User: The target is an aldehyde-activating protein from Bradyrhizobium: MEHSGRCHCGSVKFYVRAPAEISAVKCNCSICQMSGFVHMLVADDKLRIECGENLLTTYQFNKNIARHTFCRVCGVKPFYRPRSNPSGFSVNVRCLDKTTIESIKVEDFDGENWDLAIRSLHAD
The starting design is a 63-residue minibinder: GEAEIEAILAEIRRLRRRLMRRGSGAERRRAERLFRIVVAAEYSPHFDQYAEEILAILEELAQ

The two are predicted to dock like this:
Amino acid sequence: MEHSGRCHCGSVKFYVRAPAEISAVKCNCSICQMSGFVHMLVADDKLRIECGENLLTTYQFNKNIARHTFCRVCGVKPFYRPRSNPSGFSVNVRCLDKTTIESIKVEDFDGENWDLAIRSLHAD
Amino acid sequence: GEAEIEAILAEIRRLRRRLMRRGSGAERRRAERLFRIVVAAEYSPHFDQYAEEILAILEELAQ
């Protein structure tokens, strides 16, 4: 399925090829919590920017690998290149148009609670 | 340290690719879930421990 997405102001628009049934993770870590980011992973060739690439400002911190990108007009972070998968993208499912989405399954990961988090890694 | 964590992340990526090519549907879904978690949890205070545990699980799945 090809999903469309955008930042809030619409200056950045993109398409992502992914299933209509989406699996995503929400972590309570700093930048994820602060940006409201809900992670869907896609390969590099599954995302294309329709417009507004020149309006994406890049923020990098910690080890200079992850390339956090957000719209400099409205501040929304629609996708970025993560440290753990620098050749692909993490897409914020909250930025996707819902008309092509059949379902979104969001797993909450409590990265601050070590005991609970470790047990969840072993769950099916 | 940092060099060790980068090596763990590289091996996680390698095992994920192998499981996506050769794994059962259940193994592929589990590898994809764990990979989403390691990406999402990068800034957790316990990230290094999560990466180590995810690697161990993927190693067992890939046997």
């Amino acid at each position: 399925m090809e999903h469309s997405g955008r930042c809030h102001c619409g200056s950045v628009k993109f398409y992502v090829r992914a299933p209509a049934e989406i699996s995503a993770v929400k972590c309570n870590c700093s930048i994820c919590q602060m940006s409201g980011f809900v992670h869907m992973l896609v390969a590099d060739d599954k995302l294309r920017i329709e417009c507004g690439e020149n309006l994406l400002t890049t923020y990098q911190f910690n080890k200079n690998i992850a390339r956090h990108t957000f719209c400099r007009v409205c501040g929304v972070k629609p996708f970025y290149r993560p440290r753990s998968n620098p050749s692909g993208f993490s897409v914020n499912v909250r930025c996707l148009d819902k008309t092509t989405i059949e379902s979104i399954k969001v797993e909450d990961f409590d990265g601050e609670n070590w005991d609970l988090a470790i047990r969840s890694l072993h769950a099916d | 340290g940092e060099a060790e964590i980068e090596a763990i992340l590289a091996e996680i990526r390698r095992l994920r690719r192998r499981l996506m090519r050769r794994g059962s549907g259940a193994e592929r879904r589990r590898a994809e879930r764990l990979f989403r978690i390691v990406v999402a949890a990068e800034y957790s205070p316990h990230f290094d421990q999560y990466a180590e545990e995810i690697l161990a699980i993927l190693e067992e799945l890939a046997q």
Where does it sit?

Reply: Its second helix lies across target Val25, Leu41 and Phe109. The first helix meets target Arg83 and Ser84, the third runs along target Trp114 to His122, and the loop before the third reaches target Ile31 and Gly111. All structures and outcomes here are computed predictions, not measurements.

User: True or false: with glutamine in place of Ala40, the binder is predicted to bind less well than the starting design.

Reply: True, far less well. Binder Ala40 rests against target Val25 and His39, whereas the variant has no reliable placement. There is probably too little room for a long polar side chain. The starting design remains the incumbent, the best so far and the basis for the next change.

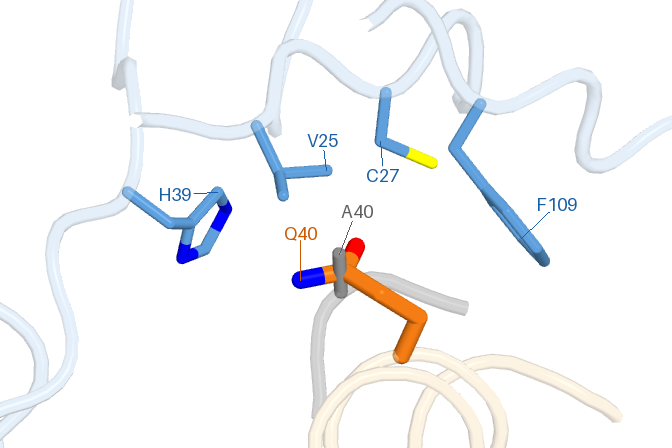
Glutamine in place of binder Ala40, with the old side chain gray, the new one orange, and target Val25, Cys27, His39 and Phe109 blue. Only one of the repeated predictions is pictured each time, with dashes for its possible hydrogen bonds; the text follows the consensus of the predictions, so the two can differ.

User: Up, down or flat: how does valine in place of binder Leu34 affect predicted binding?

Reply: Down. Leucine touches target Leu121, while valine, apparently too short, makes no lasting contact. Binder Arg13, Arg30 and Arg33 also lose hydrogen bonds to the target backbone. Leucine stays.

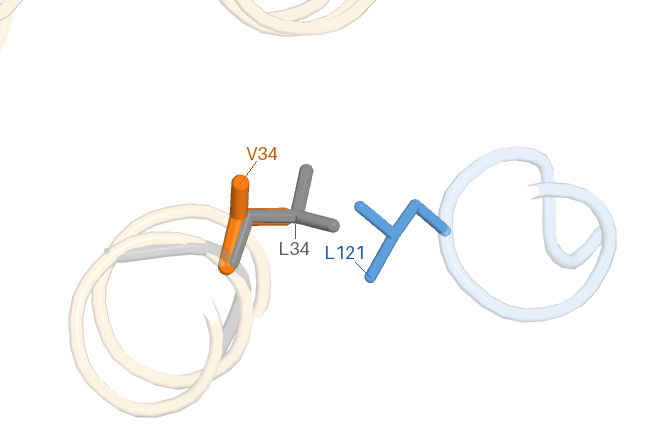
Valine in place of binder Leu34, beside target Leu121.

User: Would you expect tyrosine in place of Ile5, glutamine in place of Glu42 and leucine in place of Gln49 to loosen the binder's hold?

Reply: Yes, the predicted hold loosens greatly, so none is kept. In the incumbent, Ile5 grazes target Arg83, Glu42 hydrogen-bonds to that residue's backbone, and Gln49 hydrogen-bonds to target Trp114. Leucine's side chain cannot make that last bond, but the variant's placement is uncertain and no single change can be blamed.

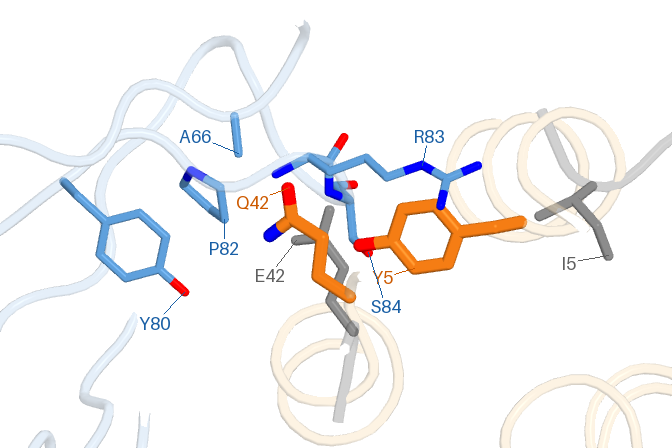
Glutamine in place of binder Glu42 and tyrosine in place of Ile5, overlaid on the incumbent's pose near target Pro82, Arg83 and Ser84.

User: Is predicted binding better with valine in place of binder Glu2, or not?

Reply: Not. It's predicted to be far worse. Glutamate forms salt bridges with target Lys63 and Arg83, and the variant finds no convincing pose. Losing the negative charge beside these basic residues is a plausible cause. Glu2 stays.

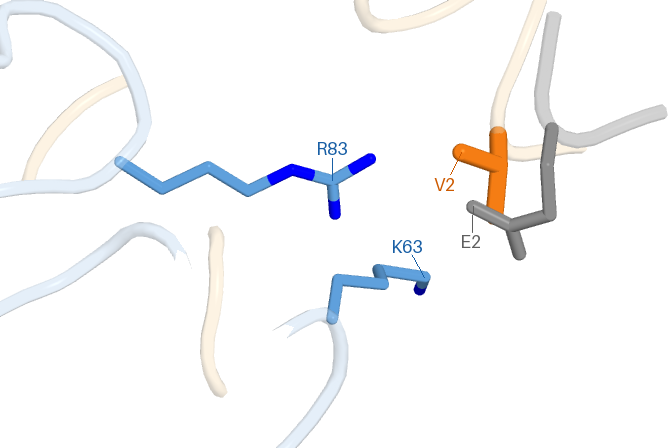
Valine in place of binder Glu2, overlaid on the incumbent's pose near target Lys63 and Arg83.

User: True or false: with leucine in place of Ile57, the binder's predicted binding falls below the incumbent's.

Reply: False; it is predicted to bind about as well. Both side chains lie against target Leu121 and His122, so their similar hydrophobic bulk seems to serve equally, although binder Leu34 and Tyr50 lose touch with target Leu121. With no gain, the incumbent stands.

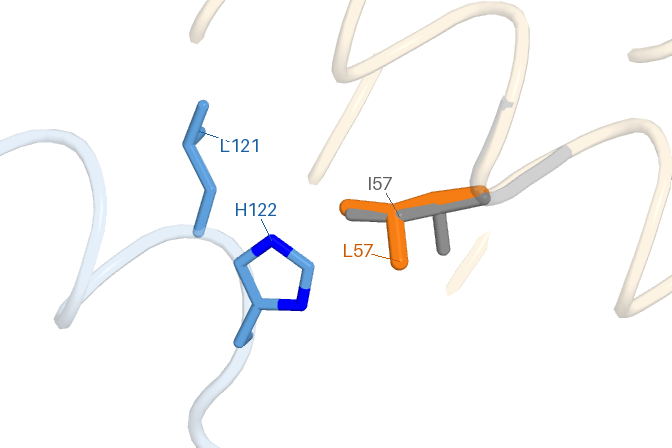
Leucine in place of binder Ile57, beside target Leu121 and His122.

User: Up, down or flat: what does glutamine in place of binder Arg36 do to modelled binding?

Reply: Down, sharply, so arginine stays. It stretches across target Ser23, Val25 and Leu41 without a salt bridge, suggesting that its long chain serves as a packing surface. The shorter glutamine may not cover that patch, though the variant cannot be placed well enough to tell.

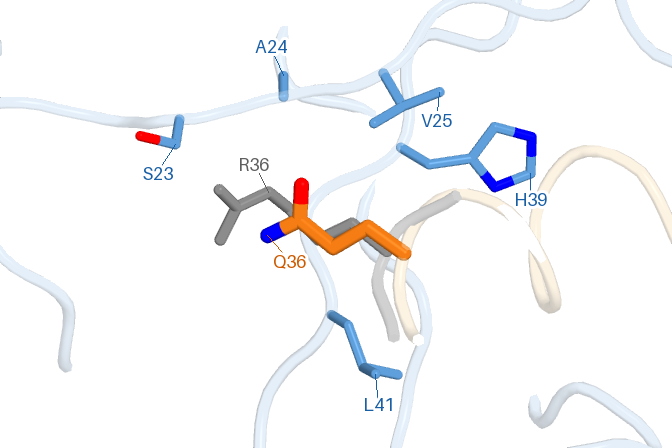
Glutamine in place of binder Arg36, near target Ser23, Val25 and Leu41.

User: Would you expect lysine in place of Pro45 to loosen the binder's hold?

Reply: No, the predicted hold tightens, and this variant becomes the incumbent. Proline sits against target Glu112, which lysine only brushes, with no salt bridge. Binder Arg33 gains a hydrogen bond to target Ser120. The local contacts don't explain the improvement; perhaps removing proline lets the loop relax.

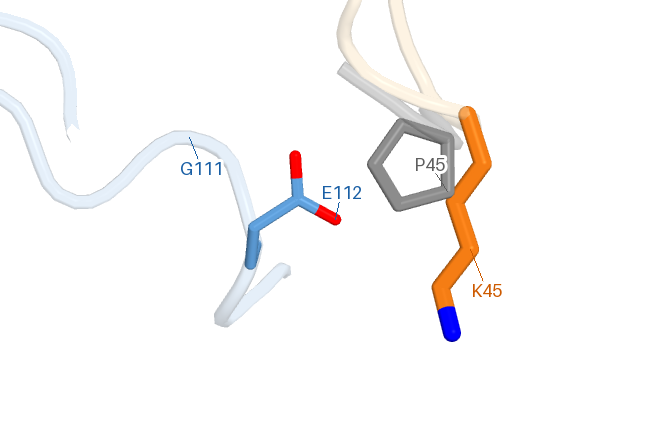
Lysine in place of binder Pro45, beside target Gly111 and Glu112.

User: Is predicted binding better with leucine in place of binder Val38, tyrosine in place of His46 and isoleucine in place of Tyr50, or not?

Reply: Better, yes, and all three pass into the new incumbent. Leu38 settles against target Ser84, which valine hardly reaches. Tyr46 keeps histidine's contact with target Trp114 and adds Glu112 and Asn113. Ile50 retains target Phe109 and Leu121 but gives up tyrosine's wider contacts, including a hydrogen bond to the target's Gly111 backbone. The credit belongs to the set.

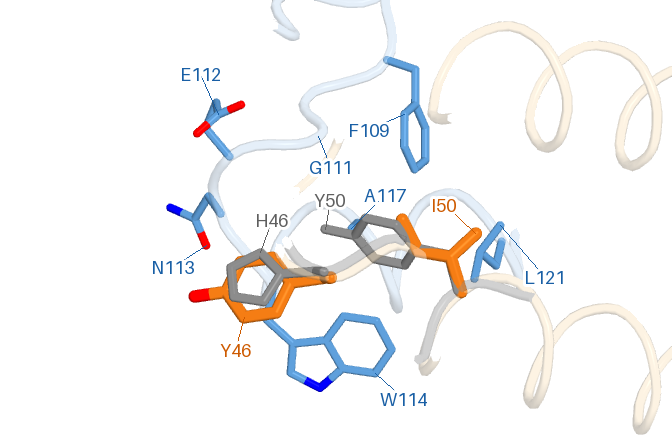
Isoleucine in place of binder Tyr50 and tyrosine in place of His46, with target Phe109, Glu112, Asn113, Trp114 and Leu121.

User: True or false: with glutamine in place of binder Glu2, tyrosine in place of Arg13 and valine in place of Ile57, predicted binding weakens.

Reply: True, by a wide margin, and the variant is dropped. Binder position 2 only skims the target, before and after. Tyr13 keeps arginine's hydrogen bond to the backbone of target Ser84 and adds packing, but Val57 loses target Leu121 and His122. Binder Glu6 also loses its salt bridge to target Arg83. These losses may outweigh the gains, though the changes cannot be separated.

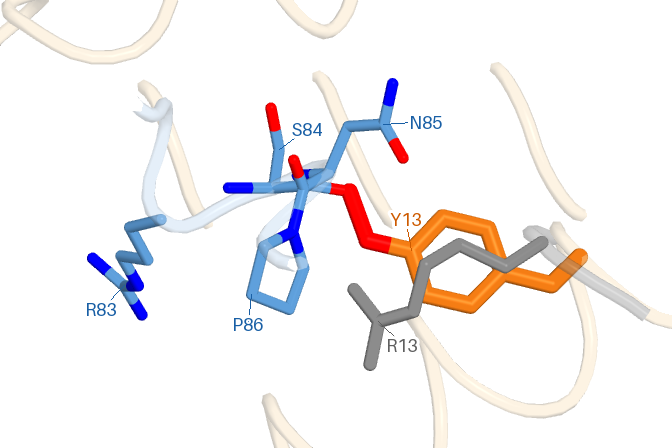
Tyrosine in place of binder Arg13, near target Ser84, Asn85 and Pro86.

User: Up, down or flat: where does predicted binding go with aspartate in place of binder Glu6, arginine in place of Phe35 and asparagine in place of Ile50?

Reply: Far down, so the incumbent stays. Asp6 loses the salt bridge to target Arg83. Arg35 trades packing against target Leu41 and Asn85 for a salt bridge with Glu107, and Asn50 leaves target Phe109 and Leu121 to hydrogen-bond with Trp114. The whole binder shifts. Taken together, the new polar contacts seem a poor substitute for hydrophobic ones.

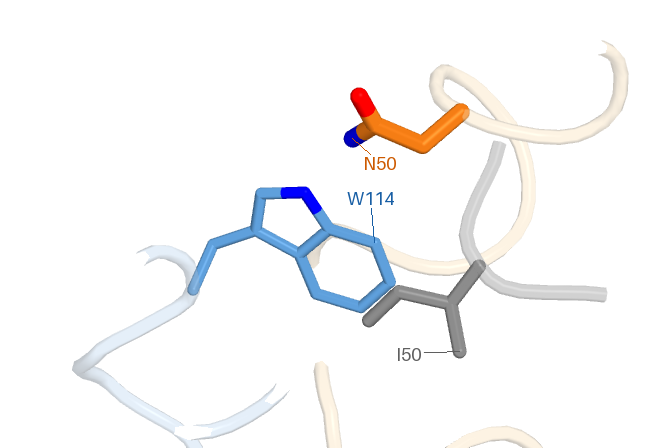
Asparagine in place of binder Ile50 beside target Trp114, with the old binder overlaid on the new pose.

User: Would you expect glutamate in place of Arg30 to loosen the binder's hold?

Reply: Yes, the modelled hold is much looser. Arginine forms a salt bridge with target Asp124 and a hydrogen bond to the backbone of target His122. Glutamate keeps no stable contact and is probably repelled by the aspartate. Arg30 stays.

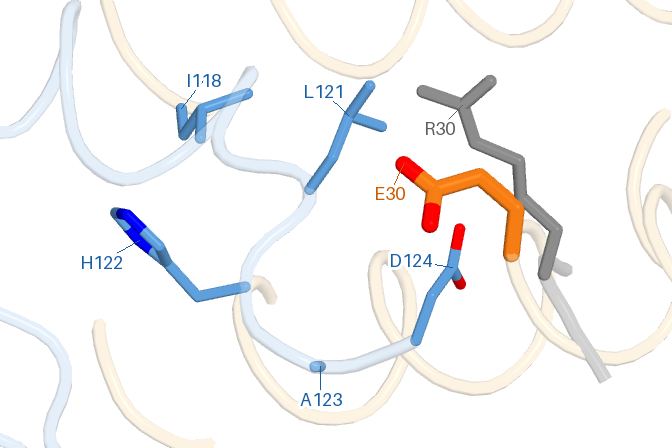
Glutamate in place of binder Arg30, near target His122, Ala123 and Asp124.

User: Is predicted binding better with alanine in place of binder Arg33, or not?

Reply: Not. It's predicted to be worse, so arginine is kept. It pairs with target Glu107 and hydrogen-bonds to the backbone of target Ser120 and Ala123. Alanine, short and uncharged, replaces none of this, which likely explains the decline.

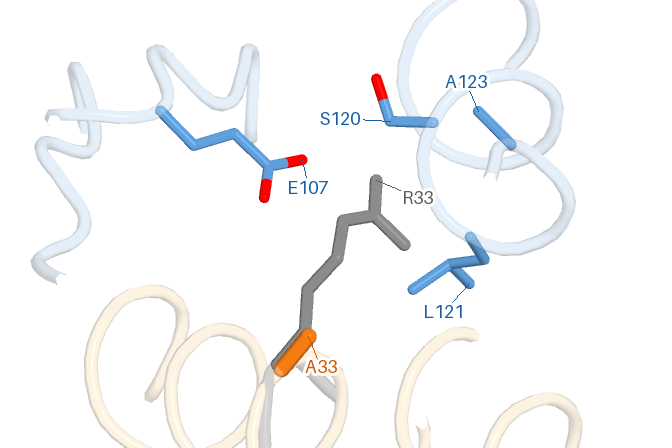
Alanine in place of binder Arg33, near target Glu107, Ser120 and Ala123.

User: True or false: with tyrosine in place of Lys45, the binder is predicted to bind less well than the incumbent.

Reply: False; predicted binding is about equal, and lysine stays. Lysine grazes target Gly111 and Glu112, while tyrosine makes a backbone hydrogen bond to the latter. That such different residues tie suggests the earlier gain comes from removing proline rather than adding charge.

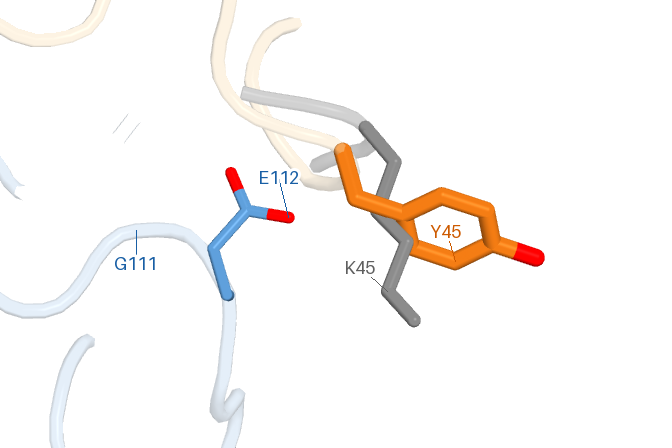
Tyrosine in place of binder Lys45, beside target Gly111 and Glu112.

User: Up, down or flat: how does phenylalanine in place of binder Tyr46 affect computed binding?

Reply: Flat. Both rings lie against target Glu112, Asn113 and Trp114, so the hydroxyl appears dispensable. The incumbent keeps tyrosine.

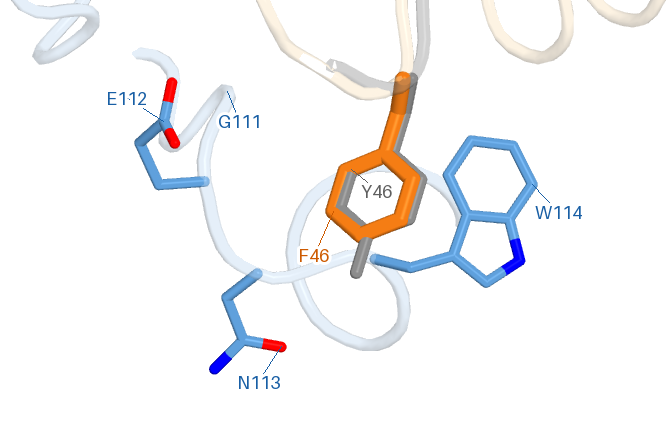
Phenylalanine in place of binder Tyr46, beside target Glu112, Asn113 and Trp114.

User: Would you expect histidine in place of Ser44 to loosen the binder's hold?

Reply: Yes, it is predicted to loosen a great deal, so serine stays. Serine hydrogen-bonds to the backbone of target Gly111. Histidine bonds to target Glu112 instead and reaches Asn28 and Cys29, while binder Ile37 loses target Val25. Despite its wider reach, the ring may crowd a spot suited to a small residue.

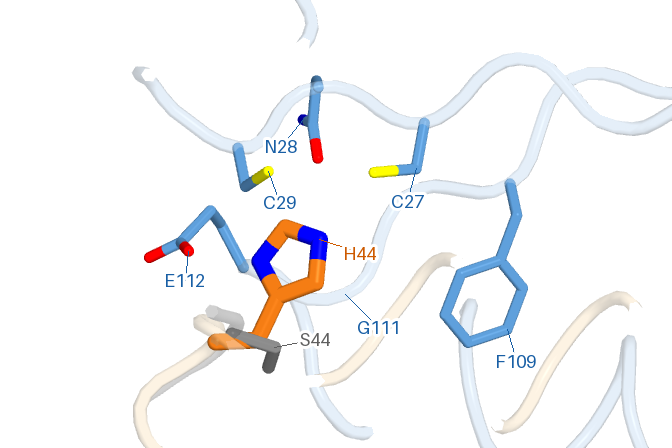
Histidine in place of binder Ser44, among target Asn28, Cys29, Gly111 and Glu112.

User: Is predicted binding better with asparagine in place of binder Tyr46, or not?

Reply: Not. The prediction is far worse, and tyrosine remains. Its ring covers target Glu112, Asn113 and Trp114, whereas the variant has no dependable pose. Since histidine and phenylalanine also pack here, the position seems to favor an aromatic ring.

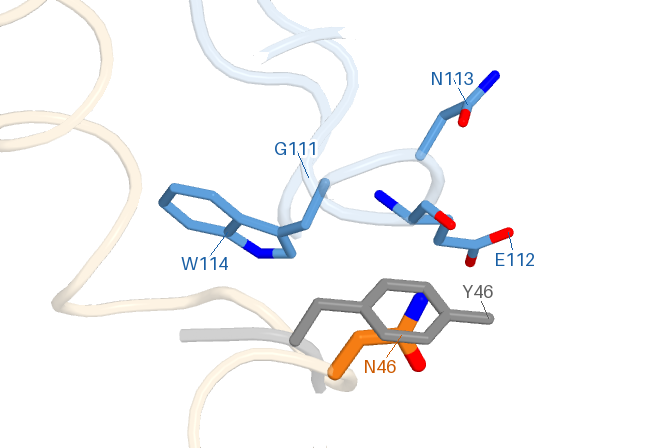
Asparagine in place of binder Tyr46, near target Glu112, Asn113 and Trp114.

User: True or false: with aspartate in place of Tyr43, the binder no longer matches the incumbent's predicted binding.

Reply: False; it is predicted to bind better and becomes the incumbent. Tyrosine touches target Ile31, Phe61 and Asn64 and hydrogen-bonds to His68. Aspartate still touches target Ile31 and Phe61, but hydrogen-bonds to Ser30 and the Ile31 backbone. A short carboxylate plausibly suits these hydroxyl and backbone donors. Binder Phe47, Ile50 and Glu53 also gain contacts with target Arg83, Trp114 and Ile118, respectively.

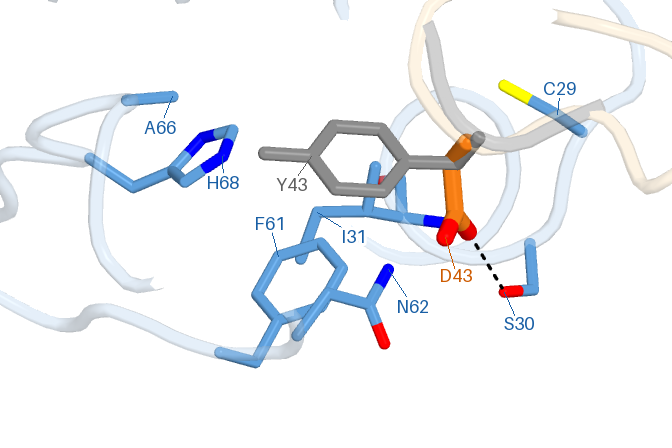
Aspartate in place of binder Tyr43, among target Ser30, Ile31, Phe61 and His68.

User: Which design is best overall?

Reply: This last variant, which carries Leu38, Asp43, Lys45, Tyr46 and Ile50. It is predicted to bind far better than the start, with a confidently modelled interface. Its sequence is: GEAEIEAILAEIRRLRRRLMRRGSGAERRRAERLFRILVAAEDSKYFDQIAEEILAILEELAQ

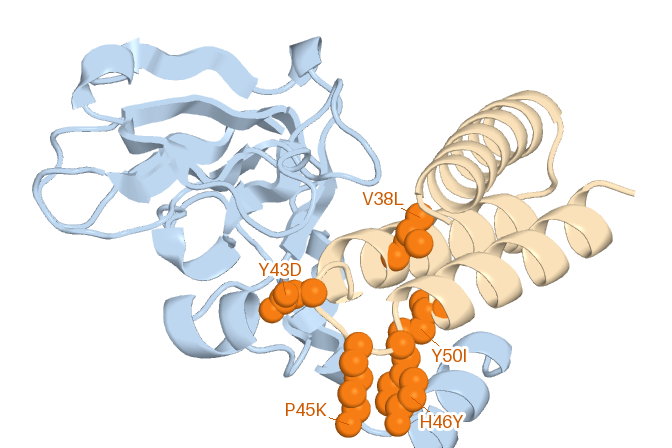
The final complex, with the target pale blue, the binder pale orange, and side chains that differ from the start as orange spheres.

User: What does this target want from a binder?

Reply: The predictions favor a hydrophobic core, with binder Leu34, Phe35, Ile37, Ile50 and isoleucine or leucine at 57 covering target Val25, Leu41, Phe109 and Leu121, alongside a small Ala40 and a long Arg36. Support for Phe35, Ile37 and Ile50 comes only from contacts or combined changes.

Around that core, they favor binder Arg30 and Arg33 facing target Asp124 and Glu107, and glutamates at binder positions 2 and, less certainly, 6 near target Lys63 and Arg83. In the binder's loop, they favor aspartate at 43, a small serine at 44, lysine or tyrosine over proline at 45, and an aromatic ring at 46.

They argue against adding bulk at binder positions 40 or 44, shortening 34 or 36, removing or reversing the charges at 2, 30 and 33, and replacing the ring at 46 with a small polar side chain.